Mutating an antibody Fv against a Nocardia DUF7264 protein

The target is a DUF7264 domain-containing protein from an unclassified Nocardia.

Target sequence: MTIGNVPIHDRLILVAGQDLLHEIRLPADSRLEVGTAVKLVIYDRTEATQLATWPASVDTDRVRWTVTSEQTDQITSPGARFRIYVDYPDDTTQCWYAGPVYRYH

Starting Fv: VH: EVQLQQSGPELVKPGASVKISCKASGYTFTDDLFNWVKQSHGKSLEWIGDIWTYDGGISYNQKFKARATLTVDKSSSTAYMELRSLTSEDSAVYYCVKSDRDTSTGSLVVVWGTGTTVTVSS VL: DIVMTQSPASLAVSLGQRATISCRASKSDYNGGDDGVHWYQQKPGQPPKLLIYLASNLASGVPVRFSGSGSGTDFTLNIHPVEEEDVATYYCQHYNYLTTTFGSGTKLEIK

The predicted pose of the binder on its target:
């Protein structure tokens, strides 16, 4: 039995010179409350230092990122990591995703 | 509650190796940074290295790199540190230390293991 | 490589007063980034416990009488008011993506 909300552990793929265009769609019977904020945070290898924060566009049924290649190409720290956080209007925070950042050639 | 249970004390001879285990419980063992720290004479703290459990990414303190090996066994939720070519200078308490970001607050969380005493005697 | 110089080595403080412990890093910035400093409390026979992370952030469950400050090369842990259960050894740790280094420790006693 698992207690608590465990983030999905996966990889964030960044391609040199390519914008990051990504969408997370909620299940059909789920909606995001008005005032919900979603952000993707890039950390150094240890997750102690934040290297970047990329806010998402938030709709009731989905969240989307458009992050330019100029922004993503700035992530040069070896072994960078990411987390996707959701800040709800009641000031609670949830982490949806966590994992390593991989550079694809 | 997150707990890190380490293996019991070791009495070894100079030149031998020791492999210390650190069993994690109270959470899902998926993606954590495990550090290993040496504490000599109950005072000096010295970092040995760290390993990510998700992809096995490792960093070592240069001082220990030639003699230390960090591994993880996801199936047993256990991190390991092997230290080779022991001398009397290696007599110490060794800790595993897990760091993570709290999923509800984003705060840094650090949990220390119970400690493993290694005594190297000639 | 970063060396952490911690002072004083021992400190005696009356109950209810302020204890101040300092840590200085040999470098403020290795490759243009800010360095992280964490503070730990260790009681006899126990492993260390995180008090403060990234210089000034209070760890979960730690009383507000603990606080941290500083940036660059100079960092401070403050305990105010000092209580009986604060008798312990305190360590700073510099933690970044390259290296991790601990201070030599400060033993706090009640006088």
């Amino acid at each position: 039995m698992t207690i608590g909300n465990v983030p999905i552990h996966d990889r964030l793929i960044l391609v040199a010179g390519q914008d990051l265009l990504h969408e997370i769609r909620l299940p059909a019977d789920s909606r995001l409350e008005v005032g919900t904020a979603v952000k993707l945070v890039i950390y150094d290898r240890t997750e102690a230092t934040q290297l970047a924060t990329w806010p998402a566009s938030v709709d009731t049924d989905r969240v989307r990122w458009t992050v330019t290649s100029e922004q993503t190409d700035q992530i040069t720290s070896p072994g960078a990591r990411f987390r996707i956080y959701v800040d709800y209007p009641d000031d609670t925070t949830q982490c949806w995703y966590a994992g390593p950042v991989y550079r694809y050639h | 509650e997150v707990q890190l249970q380490q293996s019991g004390p070791e009495l070894v001879k100079p030149g031998a190796s020791v492999k210390i285990s650190c069993k994690a419980s109270g959470y899902t063992f998926t993606d954590d940074l495990f550090n290993w720290v040496k504490q000599s004479h109950g005072k000096s703290l010295e970092w040995i290295g760290d390993i990510w459990t998700y992809d096995g990414g490792i960093s070592y303190n240069q001082k220990f790199k030639a003699r230390a090996t960090l591994t993880v066994d996801k199936s047993s939720s256990t991190a390991y540190m092997e230290l080779r070519s022991l001398t009397s200078e290696d007599s110490a308490v060794y800790y595993c230390v897990k760091s993570d970001r709290d999923t509800s607050t984003g705060s840094l969380v650090v949990v220390w293991g119970t400690g493993t005493t290694v005594t190297v005697s000639s | 490589d970063i060396v952490m110089t911690q002072s004083p080595a021992s400190l005696a403080v009356s109950l209810g007063q302020r204890a101040t412990i300092s840590c200085r890093a040999s470098k403020s910035d290795y490759n243009g980034g800010d360095d992280g400093v964490h503070w730990y409390q260790q009681k006899p026979g126990q492993p260390p416990k995180l008090l403060i992370y990234l210089a000034s952030n209070l760890a979960s469950g730690v009383p507000v009488r603990f606080s941290g400050s500083g940036s660059g090369t100079d960092f401070t842990l403050n305990i105010h008011p000092v209580e009986e259960e604060d008798v312990a050894t305190y360590y700073c740790q510099h933690y970044n993506y390259l290296t991790t280094t601990f201070g030599s420790g400060t033993k706090l006693e009640i006088k």

All structures and binding effects here are computed estimates, which only experiments could confirm.

Step 1 is L:L98→E, in CDR-L3 (H: and L: mark the binder's heavy and light chains, unprefixed residues are the target's, and each chain is numbered sequentially). The leucine has no persistent contact with the target. Relative to the starting design, the mutation is predicted to benefit binding, and this variant becomes the incumbent. The glutamate finds no lasting partner either, so the contacts do not explain the gain.

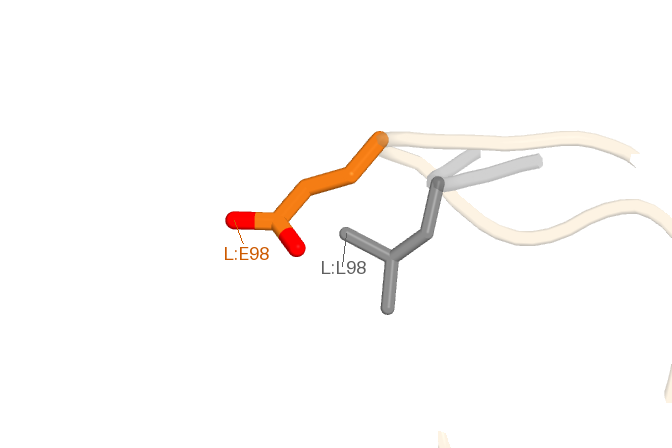
L:L98→E, with the old side chain gray and the new one orange; target residues, blue in close-ups, are too distant to appear here. These views use one predicted model apiece and draw its polar contacts as dashes; a bond that most other predictions lack is treated as absent in the text.

Step 2 is H:S104→R, in CDR-H3, where the serine just grazes target T93. With this mutation, predicted binding weakens, and the incumbent stays. The arginine cannot be placed reliably. A long, charged side chain may be hard to accommodate at this point in the loop.

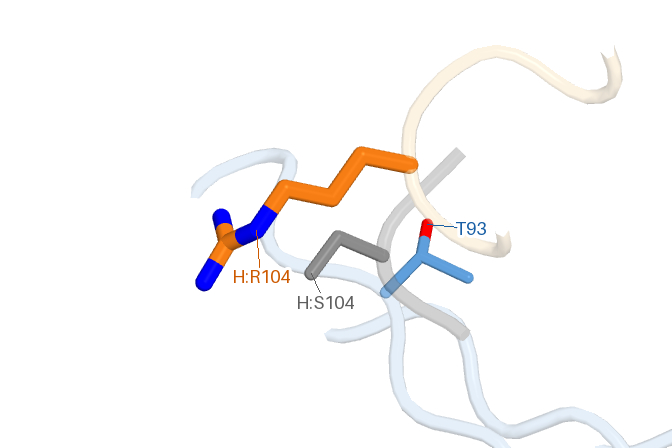
H:S104→R beside target T93.

Step 3 is H:T103→Y, one position earlier in CDR-H3. The threonine rests against target C95. Under this mutation, modelled binding is better, and the tyrosine is carried forward. It keeps the C95 contact and also lies against P7 and R83. Elsewhere, H:D55 gains a hydrogen bond to Y102, and H:R101 trades its packing on R83 for a hydrogen bond from its own backbone to that residue. The broad ring probably covers the proline, the cysteine and the arginine's long side chain more fully than threonine can.

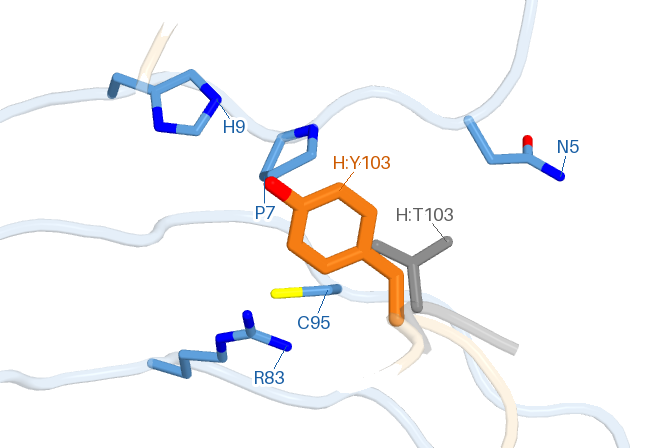
H:T103→Y with target N5, P7, H9, R83 and C95.

Step 4 is H:S99→M, also in CDR-H3, replacing a serine in marginal contact with target T46. For this mutation, computed binding is higher, and the methionine joins the incumbent. It makes no stable target contact itself. However, H:R101 packs against R83 again, while H:D100 loses both its salt bridge to R83 and its close approach to the like-charged E47. The benefit may be indirect, through a loop adjustment that eases repulsion between the acids.

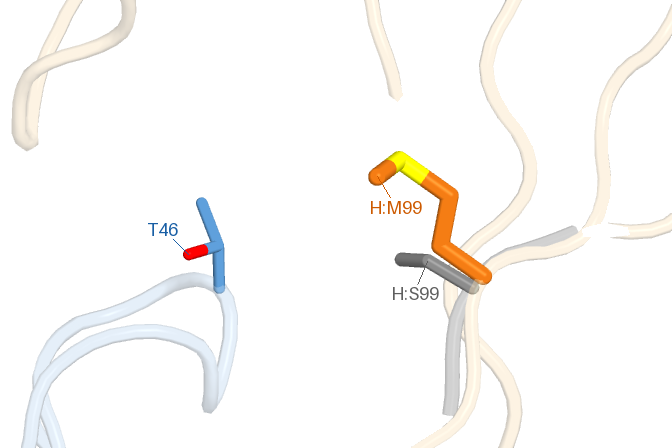
H:S99→M near target T46.

Step 5 is H:D50→E, in CDR-H2, where the aspartate forms a salt bridge with target R45. Relative to the incumbent, the mutation is expected to be strongly detrimental to binding, and it is dropped. The glutamate's placement is uncertain. Since the charge is unchanged, the likely problem is geometry: an extra methylene could push the carboxylate out of line with R45.

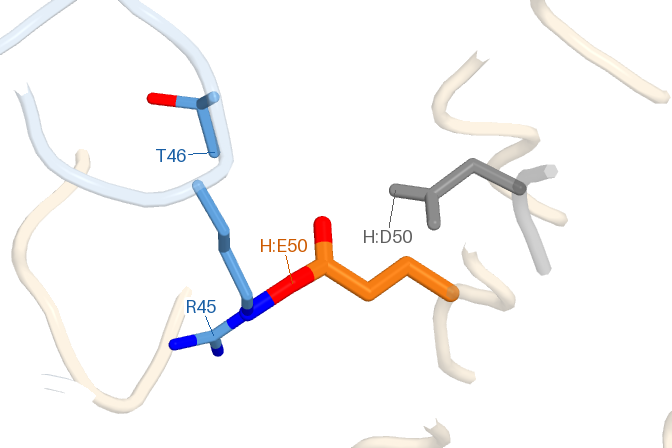
H:D50→E with target R45 and T46.

Step 6 is H:D55→P, further along CDR-H2. The aspartate hydrogen-bonds to target Y102. With proline, predicted binding weakens sharply, so the aspartate stays. The proline sits against P100, but the bond to Y102 is gone, and neighbouring H:Y54 loses its packing on P100 and a hydrogen bond to the H9 backbone. A new hydrogen bond from H:S59 to R45 does not compensate. Besides removing a polar group, proline restricts the backbone, which plausibly unsettles the tyrosine next door.

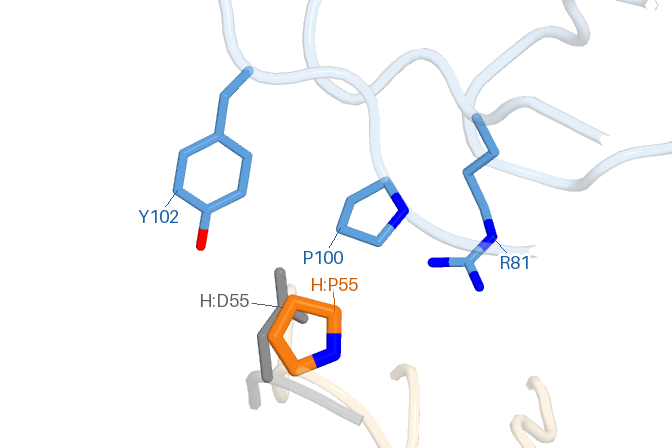
H:D55→P with target R81, P100 and Y102.

Step 7 is L:Y95→G, in CDR-L3, removing a ring that leans on target A48. Under this mutation, modelled binding is essentially unaffected, and the incumbent keeps its tyrosine. The glycine has no regular contact with the target, while H:S59 comes to rest against R45. The ring's contact with A48 appears to be worth little.

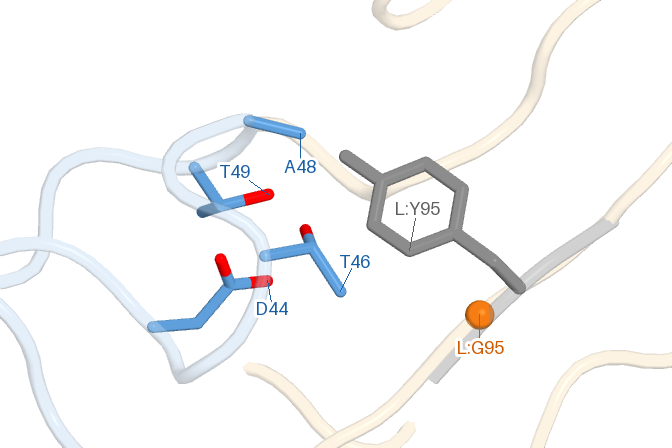
L:Y95→G with target D44, T46, A48 and T49.

Step 8 is H:Y103→T, restoring the starting residue where the tyrosine covers target P7, R83 and C95. For this reversion, computed binding is much lower, and the tyrosine stays. Threonine still reaches P7 and C95 but misses R83. H:R101 loses its packing and backbone hydrogen bond with R83, and H:D100 again pairs with R83 while sitting close to E47. Together with step 3, this suggests that the ring both contacts R83 and helps organize the loop around it.

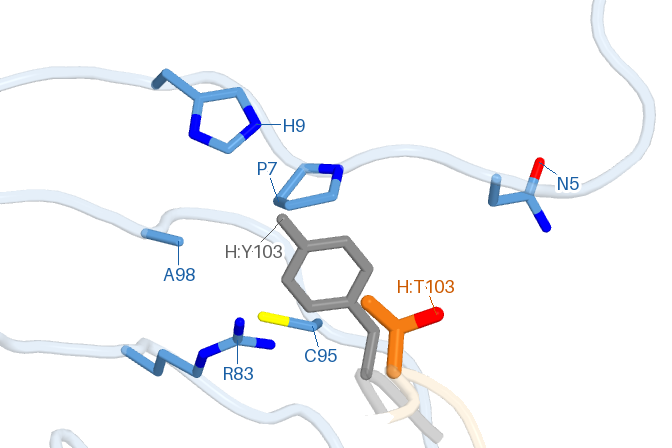
H:Y103→T with target N5, P7, H9, R83, C95 and A98.

Step 9 is H:R101→K, in CDR-H3. The arginine lies against target Y43 and R83, hydrogen-bonds to the backbone of E47 and A48, and bonds to R83 through its own backbone. The mutation is predicted to be highly detrimental to binding compared with the incumbent, which stands. No dependable position emerges for the lysine. Positive charge alone seems insufficient, probably because an amine cannot reproduce the flat shape and spread of hydrogen-bond donors of a guanidinium group.

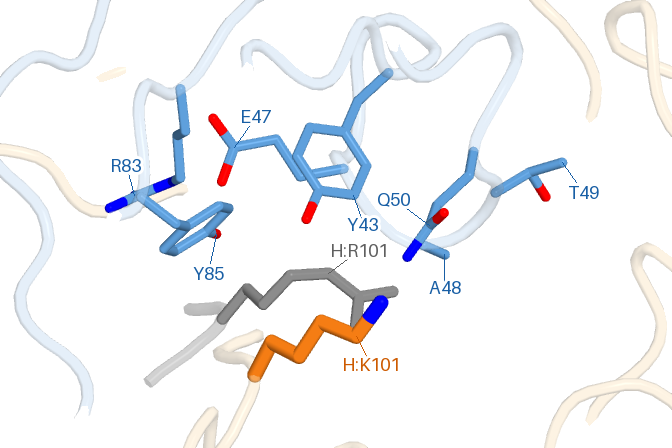
H:R101→K among target residues including Y43, E47, A48 and R83.

Step 10 is H:G57→I/L:Y95→T. The CDR-H2 glycine has no sustained target contact, and the CDR-L3 tyrosine leans on target A48. With the pair, predicted binding improves, and both mutations enter the incumbent. L:T95 packs against T46 instead of A48, H:I57 makes no consistent contact, and H:S59 gains a hydrogen bond to R45. The compact threonine may suit this target loop, or the isoleucine may favor a useful CDR-H2 conformation. Neither is tested alone, so the credit cannot be assigned.

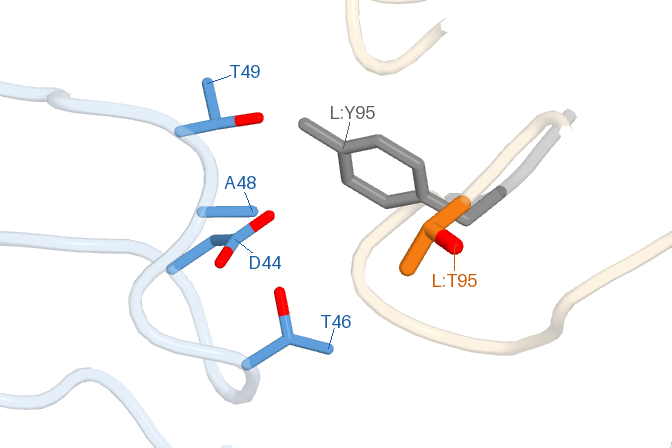
L:Y95→T, one mutation of the pair, with target D44, T46, A48 and T49.

Step 11 is L:G32→S, in CDR-L1, where the glycine brushes target Q50 and L51. Under this mutation, modelled binding is about the same, and the glycine is retained. The serine settles on no target residue, consistent with a peripheral position where a hydroxyl has little to do.

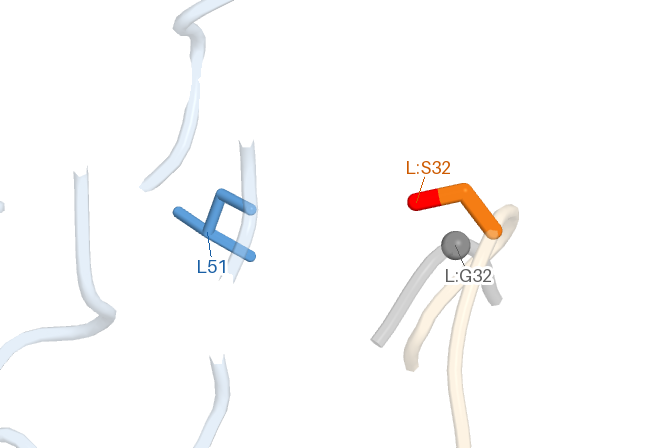
L:G32→S near target L51.

Step 12 is H:T30→I, in CDR-H1. In the incumbent, the threonine only skims target H9. For isoleucine, computed binding is steady, and the mutation is not kept. The new side chain packs more fully against H9, but extra nonpolar contact here apparently adds little.

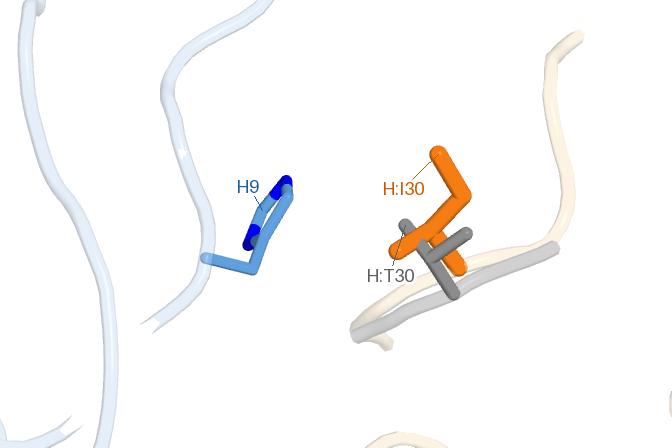
H:T30→I beside target H9.

Step 13 is H:R101→I, again replacing the arginine that contacts target Y43 and R83 and bonds to the backbone of E47 and A48. Relative to the incumbent, the mutation is expected to harm binding severely, and the arginine remains. The isoleucine's position is too uncertain to read contacts from. Its short, branched side chain has no hydrogen-bond donors, so the result fits the idea that this site needs arginine's reach and polar head.

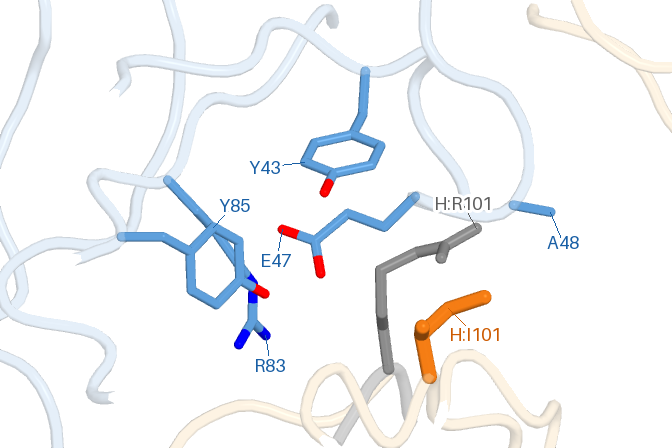
H:R101→I with target Y43, E47, A48, R83 and Y85.

Step 14 is H:S59→M, in CDR-H2, where the serine now hydrogen-bonds to target R45. With methionine, predicted binding holds steady, and the incumbent is unchanged. Packing against R45 replaces the hydrogen bond. The interactions may be of similar value, or neither may matter much.

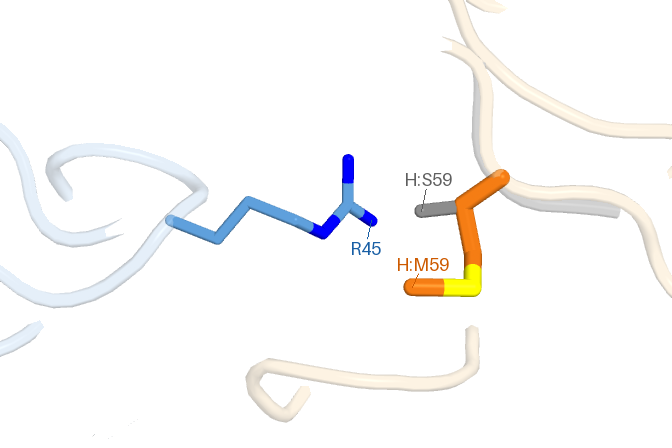
H:S59→M beside target R45.

Step 15 is H:R101→K/H:Y103→W, both in CDR-H3. The arginine engages target Y43, E47, A48 and R83, and the tyrosine covers P7, R83 and C95. Under the double mutation, modelled binding is far worse, and neither change is kept. The tryptophan touches the same residues as the tyrosine. The lysine packs against Y43 and E47 and bonds to the E47 backbone, but the links to A48 and R83 are lost. Given step 9, lysine is the probable cause, and the effect of tryptophan alone remains unknown.

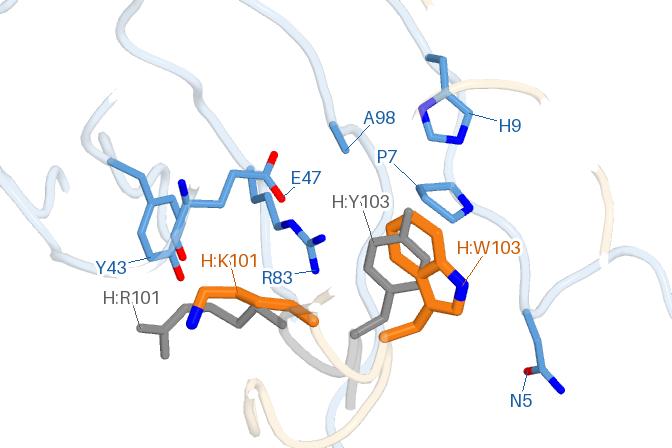
H:R101→K/H:Y103→W among target residues including P7, Y43, E47 and R83.

Step 16 is H:S59→A, removing the hydroxyl from the serine that bonds to target R45. For this mutation, computed binding is roughly level, and the serine stays. Alanine makes only glancing contact with R45. Since serine, methionine and alanine fare alike, this hydrogen bond seems dispensable.

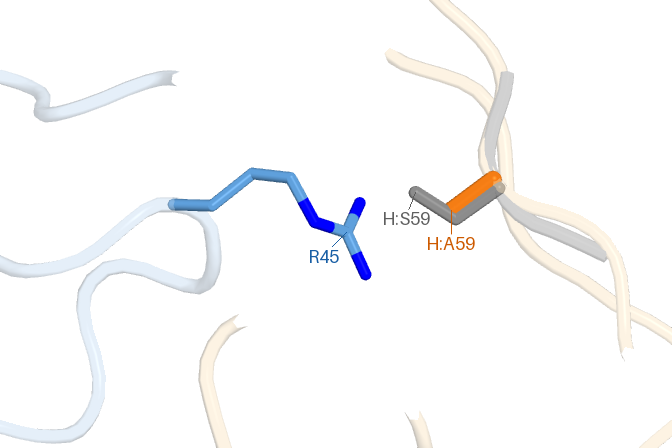
H:S59→A beside target R45.

The best design is the incumbent from step 10, carrying H:G57→I/H:S99→M/H:T103→Y/L:Y95→T/L:L98→E. It is predicted to bind far better than the start, and its interface is modelled with confidence.

Final Fv: VH: EVQLQQSGPELVKPGASVKISCKASGYTFTDDLFNWVKQSHGKSLEWIGDIWTYDGIISYNQKFKARATLTVDKSSSTAYMELRSLTSEDSAVYYCVKMDRDYSTGSLVVVWGTGTTVTVSS VL: DIVMTQSPASLAVSLGQRATISCRASKSDYNGGDDGVHWYQQKPGQPPKLLIYLASNLASGVPVRFSGSGSGTDFTLNIHPVEEEDVATYYCQHTNYETTTFGSGTKLEIK

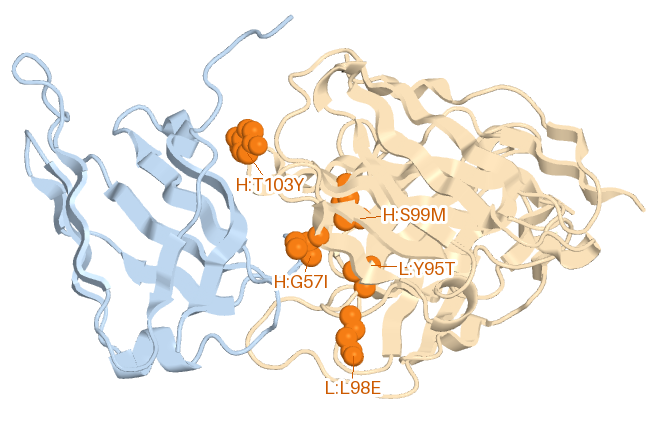
The whole final complex, with the target pale blue, the binder pale orange and the side chains that differ from the start as orange spheres.

Against this target, the predictions favor an interface carried by CDR-H3 and CDR-H2. In CDR-H3, they call for arginine at H:101, bonding to the backbone of target E47 and A48, and a tyrosine ring at H:103, across P7, R83 and C95. In CDR-H2, they favor aspartate at H:50 for R45 and at H:55 for Y102. H:D31 pairs with R81, H:W52 lies against T46, E47 and R81, and H:Y54 covers H9, D10 and P100, although no mutation tests these residues.

Methionine at H:99 and glutamate at L:98 are favored without steady contacts of their own, and isoleucine at H:57 with threonine at L:95 is favored as a pair. H:30, H:59 and L:32 tolerate the substitutions tried but gain nothing from them. The predictions argue against proline at H:55, arginine at H:104, threonine at H:103 and isoleucine at H:101. They also warn against trusting a swap because it preserves charge: H:D50→E and H:R101→K both carry a large computed cost.